# Designing a minibinder against a MarR family regulator

The target is a MarR family transcriptional regulator from Bacillota.

Target sequence: MNTELIKGADTISMFCRLNINMKKDLPIRSSEMGLLILINQSDKLVTPVIAADFFKVKKPMITAMVSNLIRQGYIDKIPSQEDKRSFSLHLTEKASQLVEDTFSEYMKTLELLRNKLGDLDFGKLIALLEKSNSILLEEKSNG

Starting binder sequence: RKFSPRLAAFFLLIFASDLEGSEETAESIVRSFFRNRGGEDAEEFLANPSARRFARSIFRFLRRQ

Modelled complex:
């Protein structure tokens, strides 16, 4: 029993760490990639003030990140029509492709697992993970 | 083009790991993203305390290096 729980903990930890390898080969800083993903995945316009509040960092840090991303061709500033003193951050095609490639690399890992495990075993793995997540979330909701 | 809110939030936490972080900061990032994203999944997620558990799981994983 203790051996099975220890094996489970080790196995889960290794699986998660293998999937975190997405940071490898980034052409920009990790935090700057985070900003690109925020802009790409938001339904609302993102301004430097919004980004600073989002990441809980001071505006000078966001300003430096934006400056670096503009210089490298990932972001454009576009003046806000609603507030002429502010501007919104928009991804260039280069940045949109980088974000797409990052997500695609993650999905390729899952596709590899499906191909190697087979559809039935992969489906069982995902179903058990979904059930496990539901149990853990319900325990928190009931507490 | 748009990925699920949970997957997007996961990537945001991973890539924001070089910023000063705590479990409270991670939860705030997740909740702020879901509010910014909107949609049916975001409203359901925000109505439950799931954001804290989701963010804590990822924060603990990242801390292990």
């Amino acid at each position: 029993m203790n051996t099975e729980l220890i094996k489970g903990a080790d196995t889960i930890s290794m699986f998660c760490r293998l999937n975190i390898n997405m940071k490898k080969d980034l052409p920009i800083r990790s935090s700057e990639m985070g900003l690109l993903i925020l802009i790409n995945q938001s339904d609302k316009l993102v301004t430097p003030v919004i980004a600073a509040d989002f990441f809980k960092v001071k505006k000078p840090m966001i300003t430096a990140m934006v400056s670096n991303l503009i210089r490298q061709g990932y972001i454009d500033k576009i003046p806000s029509q609603e507030d002429k003193r502010s501007f919104s951050l928009h991804l260039t095609e280069k940045a949109s492709q980088l974000v797409e490639d990052t997500f695609s690399e993650y999905m390729k890992t899952l596709e590899l697992l499906r191909n190697k495990l087979g559809d039935l075993d992969f489906g069982k793995l995902i179903a058990l993970l979904e059930k496990s997540n539901s149990i853990l979330l319900e325990e928190k909701s009931n507490g | 083009r748009k990925f699920s809110p949970r997957l997007a939030a996961f990537f945001l936490l991973i890539f924001a790991s070089d910023l000063e972080g705590s479990e409270e900061t991670a939860e705030s990032i997740v909740r702020s993203f879901f509010r910014n994203r909107g949609g049916e999944d975001a409203e359901e997620f925000l109505a439950n305390p799931s954001a804290r558990r989701f963010a804590r799981s990822i924060f603990r994983f990242l801390r292990r290096q």

All structures and binding outcomes here are computer predictions, and none has been measured.

## N to L at position 36, F to Y at 59, L to F at 62

The binder's N36, in helix 2, hydrogen-bonds to the target's S42. F59 and L62, in helix 4, make no steady target contact.

The variant outperforms the starting design in silico, and all three changes are kept. L36 rests against the target's K44 and I50 and forms main-chain hydrogen bonds with D43 and K44. F62 reaches the target's I20 and K23, while Y59 makes no lasting contact. Added nonpolar packing probably helps, though no single change can be credited.

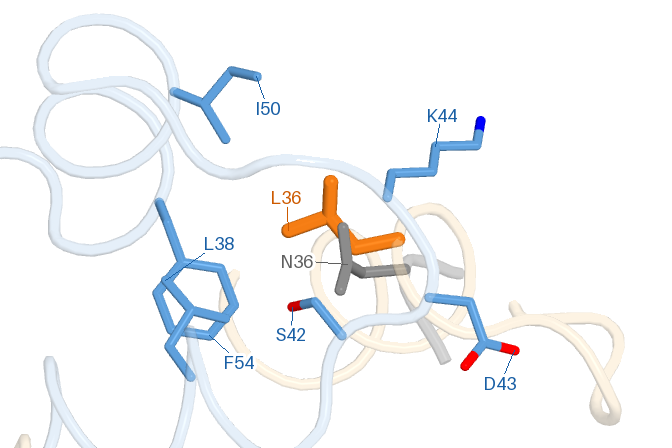
N to L at position 36 near the target's S42, D43, K44 and I50, with the old side chain gray, the new one orange and target residues blue. Each close-up shows one of several predicted models, with close polar atoms joined by dashes; the text goes by what most predictions agree on, which may be fewer bonds.

## R to K at position 37

The binder's R37, in helix 2, hydrogen-bonds to the target's Q41. Lysine keeps the positive charge on a shorter side chain.

Predicted affinity falls sharply. K37 bonds to the backbone of Q41 and forms a salt bridge with the target's D43, while the binder's L36 loses its packing against K44. Charge alone seems insufficient; arginine's reach and hydrogen-bonding geometry may matter.

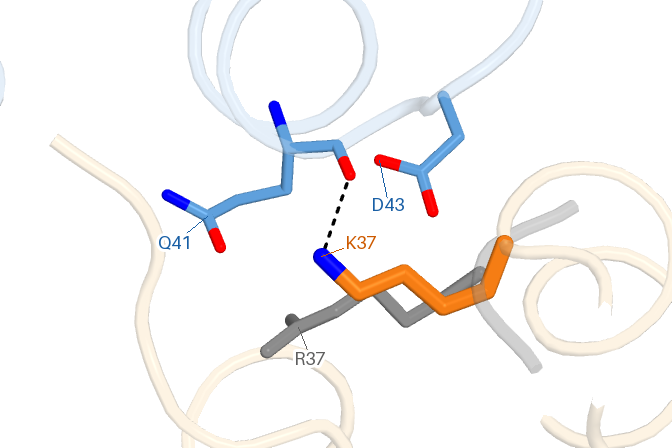
R to K at position 37, beside the target's Q41 and D43.

## D to T at position 18, R to M at 37

The binder's D18, in helix 1, touches the target's S30 and hydrogen-bonds to the backbone of S31. R37 bonds to the target's Q41. Both replacements are uncharged.

This is a far poorer predicted binder than the best design so far. The complex cannot be placed reliably, so there are no new contacts to interpret, and either change could be responsible.

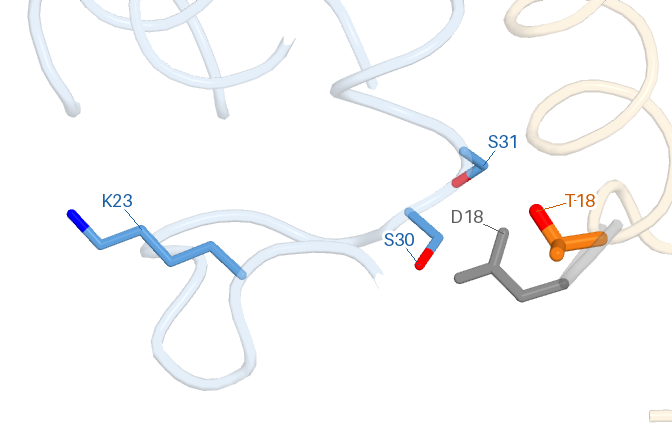
D to T at position 18, near the target's K23, S30 and S31.

## R to E at position 37

This change reverses the charge of the binder residue that bonds to the target's Q41.

In silico, the variant underperforms by a wide margin. E37 finds no stable partner, and the binder's L36 loses its main-chain bond to the target's D43. Besides giving up the Q41 bond, glutamate may be repelled by the acidic D43.

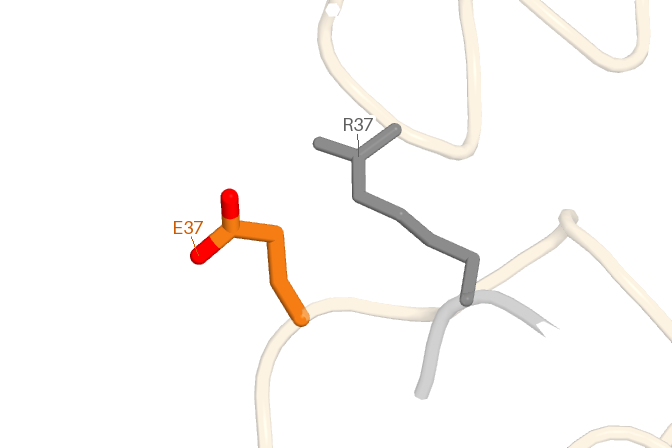
R to E at position 37, with the old binder overlaid on the new pose and no target residue close enough to draw.

## R to N at position 1, R to Y at 37

Both binder arginines hydrogen-bond to the target's Q41, with R1 using its backbone in the N-terminal loop.

Predicted affinity drops steeply. N1 only grazes Q41, and Y37 only grazes Q41 and D43. The changes are not separated, but the result fits a preference for arginine at position 37.

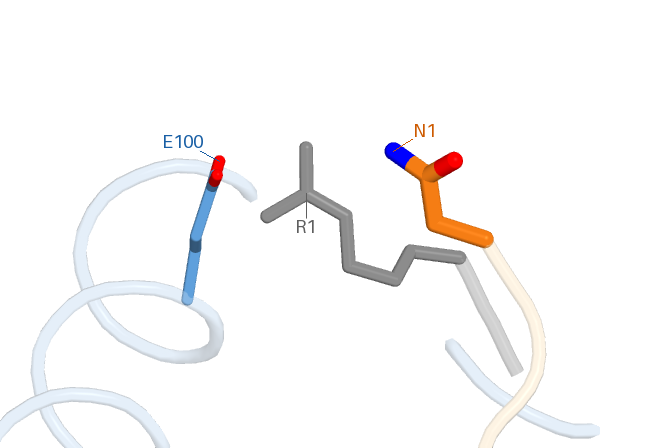
R to N at position 1, near the target's E100.

## F to R at position 3, F to Y at 61

The binder's F3 lies against the target's F103 and bonds to Q41 through its backbone. F61, in helix 4, touches the target's I20.

The pair gives a better predicted binder and is carried forward. R3 keeps the old contacts, leans on Q41 and adds a salt bridge with the target's E100. Y61 merely brushes the target's C16. Arginine plausibly suits this site because its carbon chain can cover a ring while its tip reaches an acid, but its contribution is not isolated.

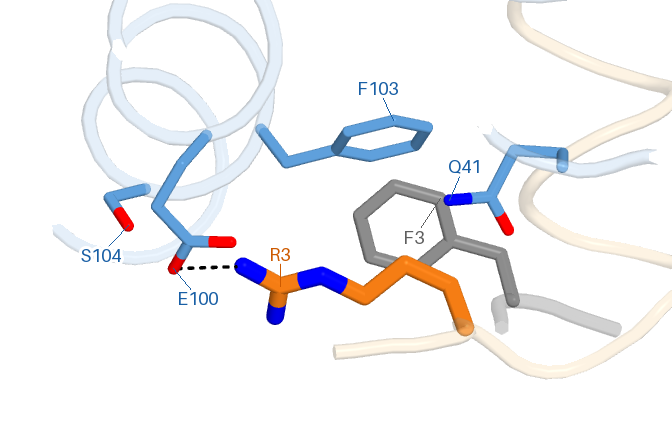
F to R at position 3, among the target's Q41, E100, F103 and S104.

## R to N at position 3, F to Y at 11, R to M at 35

The binder's R3 contacts the target's Q41, E100 and F103. F11, in helix 1, nestles among the target's M22, I37, T102, F103 and Y106. The backbone of R35 bonds to the target's K44.

The variant badly underperforms the best design so far in silico. N3 loses the salt bridge, Y11 retains only M22 and F103, and M35 keeps the backbone bond. A hydroxyl may fit poorly in the largely nonpolar pocket around position 11, though the other changes could share the blame.

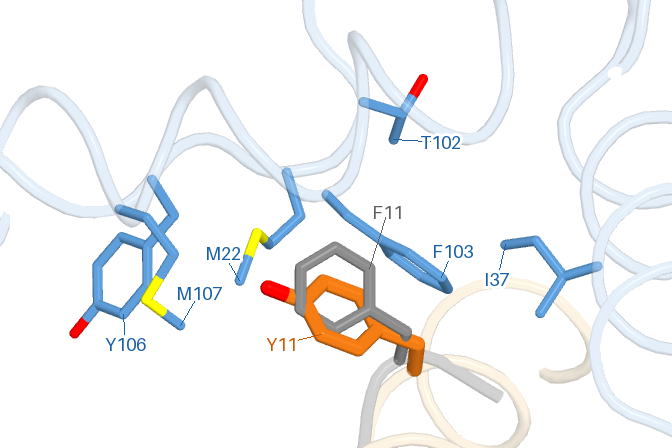
F to Y at position 11, among the target's M22, I37, T102, F103 and Y106.

## G to A at position 38

The binder's G38 sits in the loop after helix 2, without a steady target contact.

Predicted affinity is essentially unchanged, so glycine stays. The backbone of A38 bonds to the target's D43, but an extra modelled contact need not bring a gain.

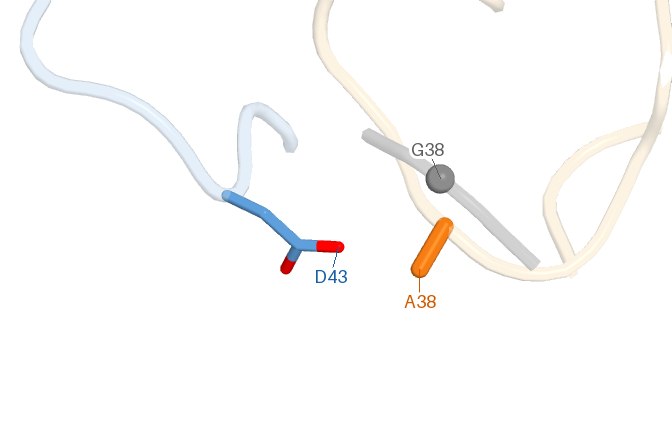
G to A at position 38, beside the target's D43.

## L to V at position 12, I to W at 14, E to W at 20

In binder helix 1, L12 touches the target's G34, I37, L38 and F54, and I14 touches M22 and K23. The binder's E20, in a loop, has no regular partner.

A much poorer predicted binder results. V12 no longer reaches G34 or L38. W14 keeps the old partners, and W20 gains the target's F54, F55 and K56, but the binder's F62 loses its packing against I20 and K23. Valine may underfill its site, or tryptophan may crowd its neighbours.

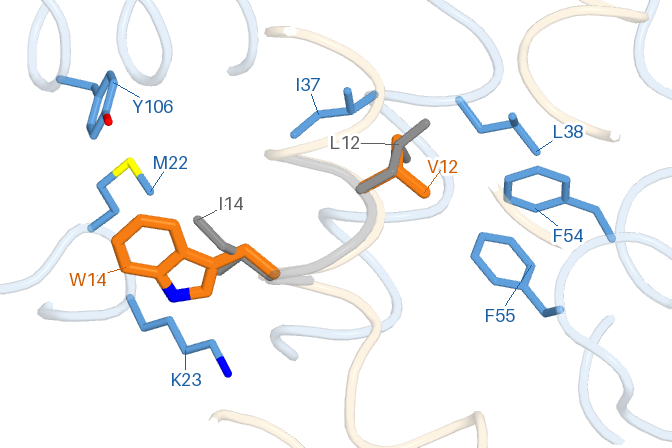
L to V at position 12 and I to W at 14, near the target's M22, K23, I37, L38 and F54.

## R to Q at position 3, F to W at 62

The binder's R3 pairs with the target's E100 and touches Q41 and F103. F62 lies against the target's I20 and K23.

In silico, the variant performs about as well as the best design so far, and it is not adopted. Q3 keeps Q41 and F103 without the salt bridge, while W62 adds the target's M22. Either the salt bridge is dispensable or the two changes offset each other.

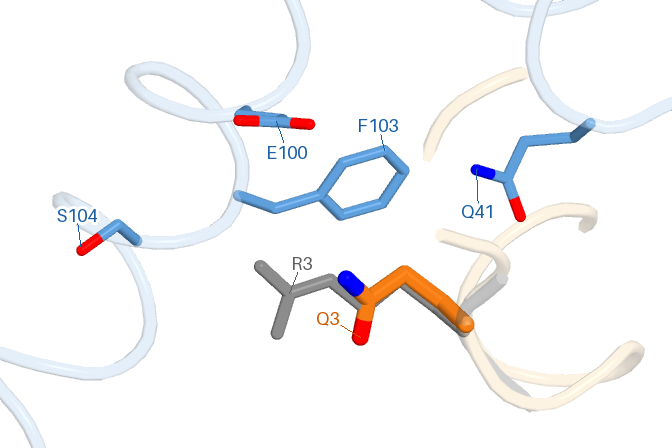
R to Q at position 3, near the target's Q41, E100 and F103.

## F to M at position 15

The binder's F15, in helix 1, contacts the target's K23, L26, S30, M33, I37 and T102.

Predicted affinity holds level, and phenylalanine is retained. M15 touches M22, L26, S30, M33 and G34, and its backbone bonds to S30. The site apparently does not require an aromatic ring.

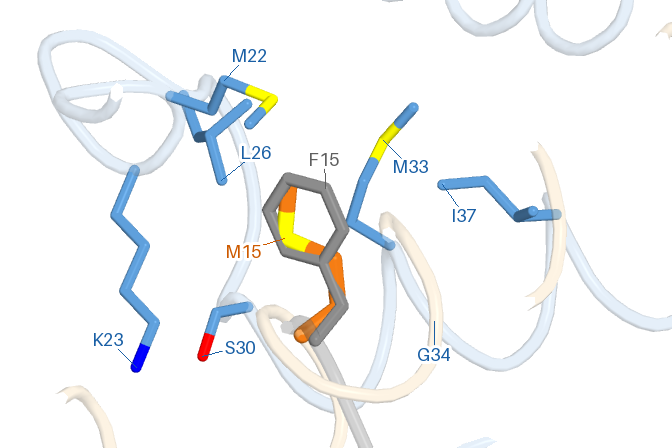
F to M at position 15, near the target's M22, L26, S30, M33 and G34.

## F to H at position 15

Histidine puts a smaller, polar ring where the binder's F15 meets the target's S30 and nonpolar neighbours such as L26, M33 and I37.

Predicted affinity rises, and this becomes the best design so far. H15 hydrogen-bonds to both the side chain and the backbone of S30 and sits against M33 and G34. The binder's D18 also gains a bond to the backbone of the target's S31. Satisfying these polar groups seems to outweigh the lost nonpolar contact.

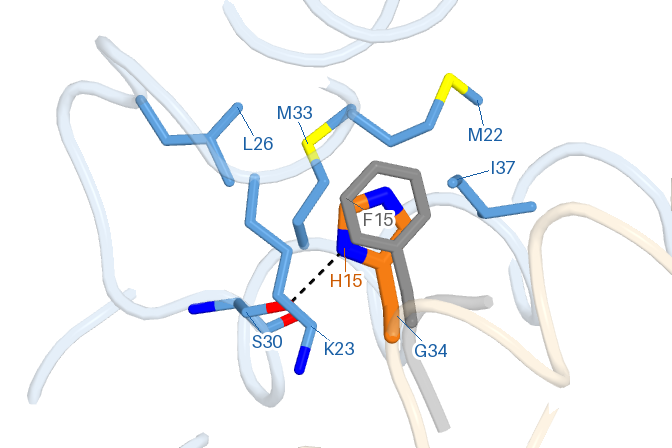
F to H at position 15, near the target's S30, M33 and G34.

## F to L at position 10, L to F at 36, F to E at 62

The binder's F10 touches the target's Y106. L36 contacts the target's D43, K44 and I50, and F62 contacts I20, M22 and K23.

Predicted binding is much weaker. L10 scarcely reaches Y106. F36 touches L38, I50 and F54 but lacks the main-chain bonds to D43 and K44, and E62 trades nonpolar packing for a salt bridge with K23. Any of these losses could contribute.

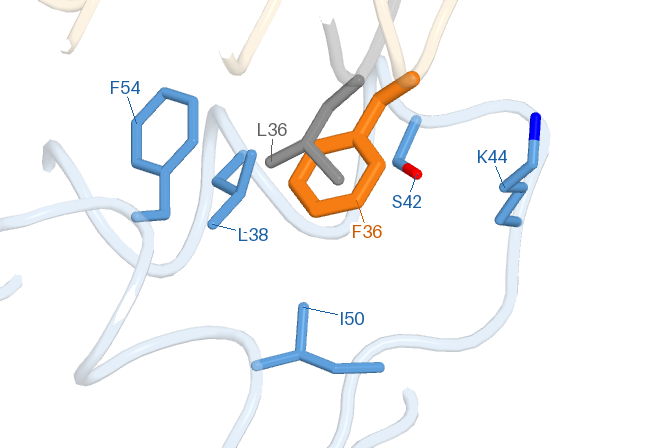
L to F at position 36, among the target's L38, K44, I50 and F54.

## I to L at position 14

The binder's I14 rests on the target's M22 and K23. Leucine has the same size but branches farther from the backbone.

The variant underperforms heavily in silico. L14 keeps both partners and adds a backbone bond to K23, so its own contacts do not explain the drop. The binder's D18 loses its hold on the target's S31, suggesting a shift in how helix 1 sits.

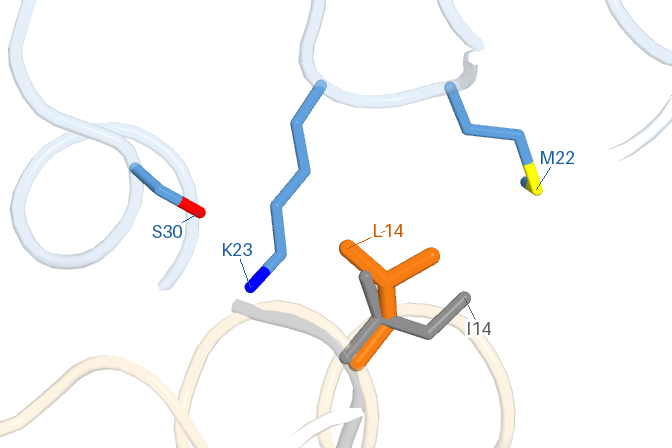
I to L at position 14, beside the target's M22, K23 and S30.

## D to E at position 18

The binder's D18 touches the target's S30 and S31 and bonds to the S31 backbone. Glutamate carries the same charge one carbon farther out.

Predicted affinity falls. E18 bonds to the backbone of both serines but no longer packs against S31, and the binder's F11 loses the target's M22. The shorter aspartate may let the helix sit more snugly.

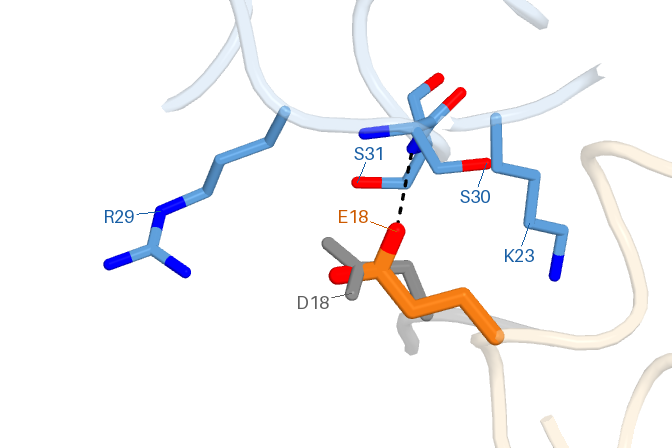
D to E at position 18, near the target's S30 and S31.

## F to N at position 11, L to F at 19, R to L at 53

The binder's F11 occupies the pocket lined by the target's M22, I37, T102, F103 and Y106. L19, in a loop, touches the target's S31, F55 and V57, and R53, in helix 4, touches K140.

This combination is a far poorer predicted binder. N11 retains only F103. F19 adds the target's M61 and M65, and L53 moves to L137. Emptying the pocket is a likely cause, though it is not tested alone.

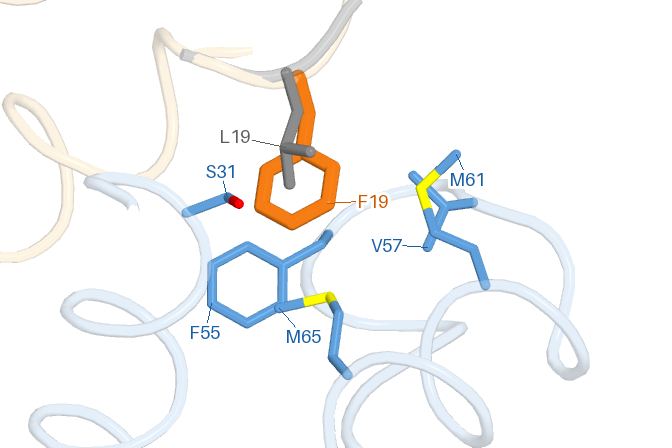
L to F at position 19, among the target's S31, F55, V57, M61 and M65.

## The best design

The best design overall is the variant that introduces H15. It also carries R3, L36, Y59, Y61 and F62, and it far outperforms the starting design in silico, with a confidently modelled interface.

Final binder sequence: RKRSPRLAAFFLLIHASDLEGSEETAESIVRSFFRLRGGEDAEEFLANPSARRFARSIYRYFRRQ

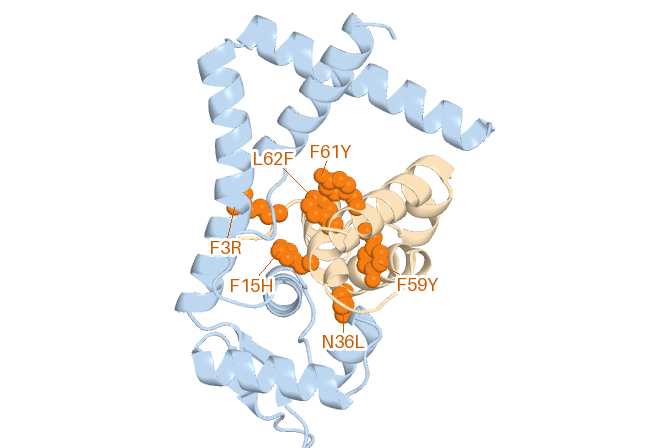
The whole final complex, with the target pale blue, the binder pale orange and side chains that differ from the start as orange spheres.

## What this target wants from a binder

The predictions favor a nonpolar face on binder helix 1: F11 in the pocket by the target's F103 and Y106, L12 against I37, L38 and F54, and I14 against M22 and K23. Beside it, they favor histidine at position 15 and aspartate at 18, hydrogen-bonding to the target's S30 and S31.

Around the target's Q41, they favor arginine at binder position 37, with the N-terminal loop supplying backbone bonds. R3 near the target's E100, L36 against K44 and I50, and F62 against I20 and M22 also belong to the favored interface, although each arrives with other changes.

The predictions argue against replacing the binder's R37, exchanging I14 for leucine or lengthening D18. Less directly, they also disfavor polar side chains at position 11. Matching a residue's charge or size is often not enough to preserve predicted affinity.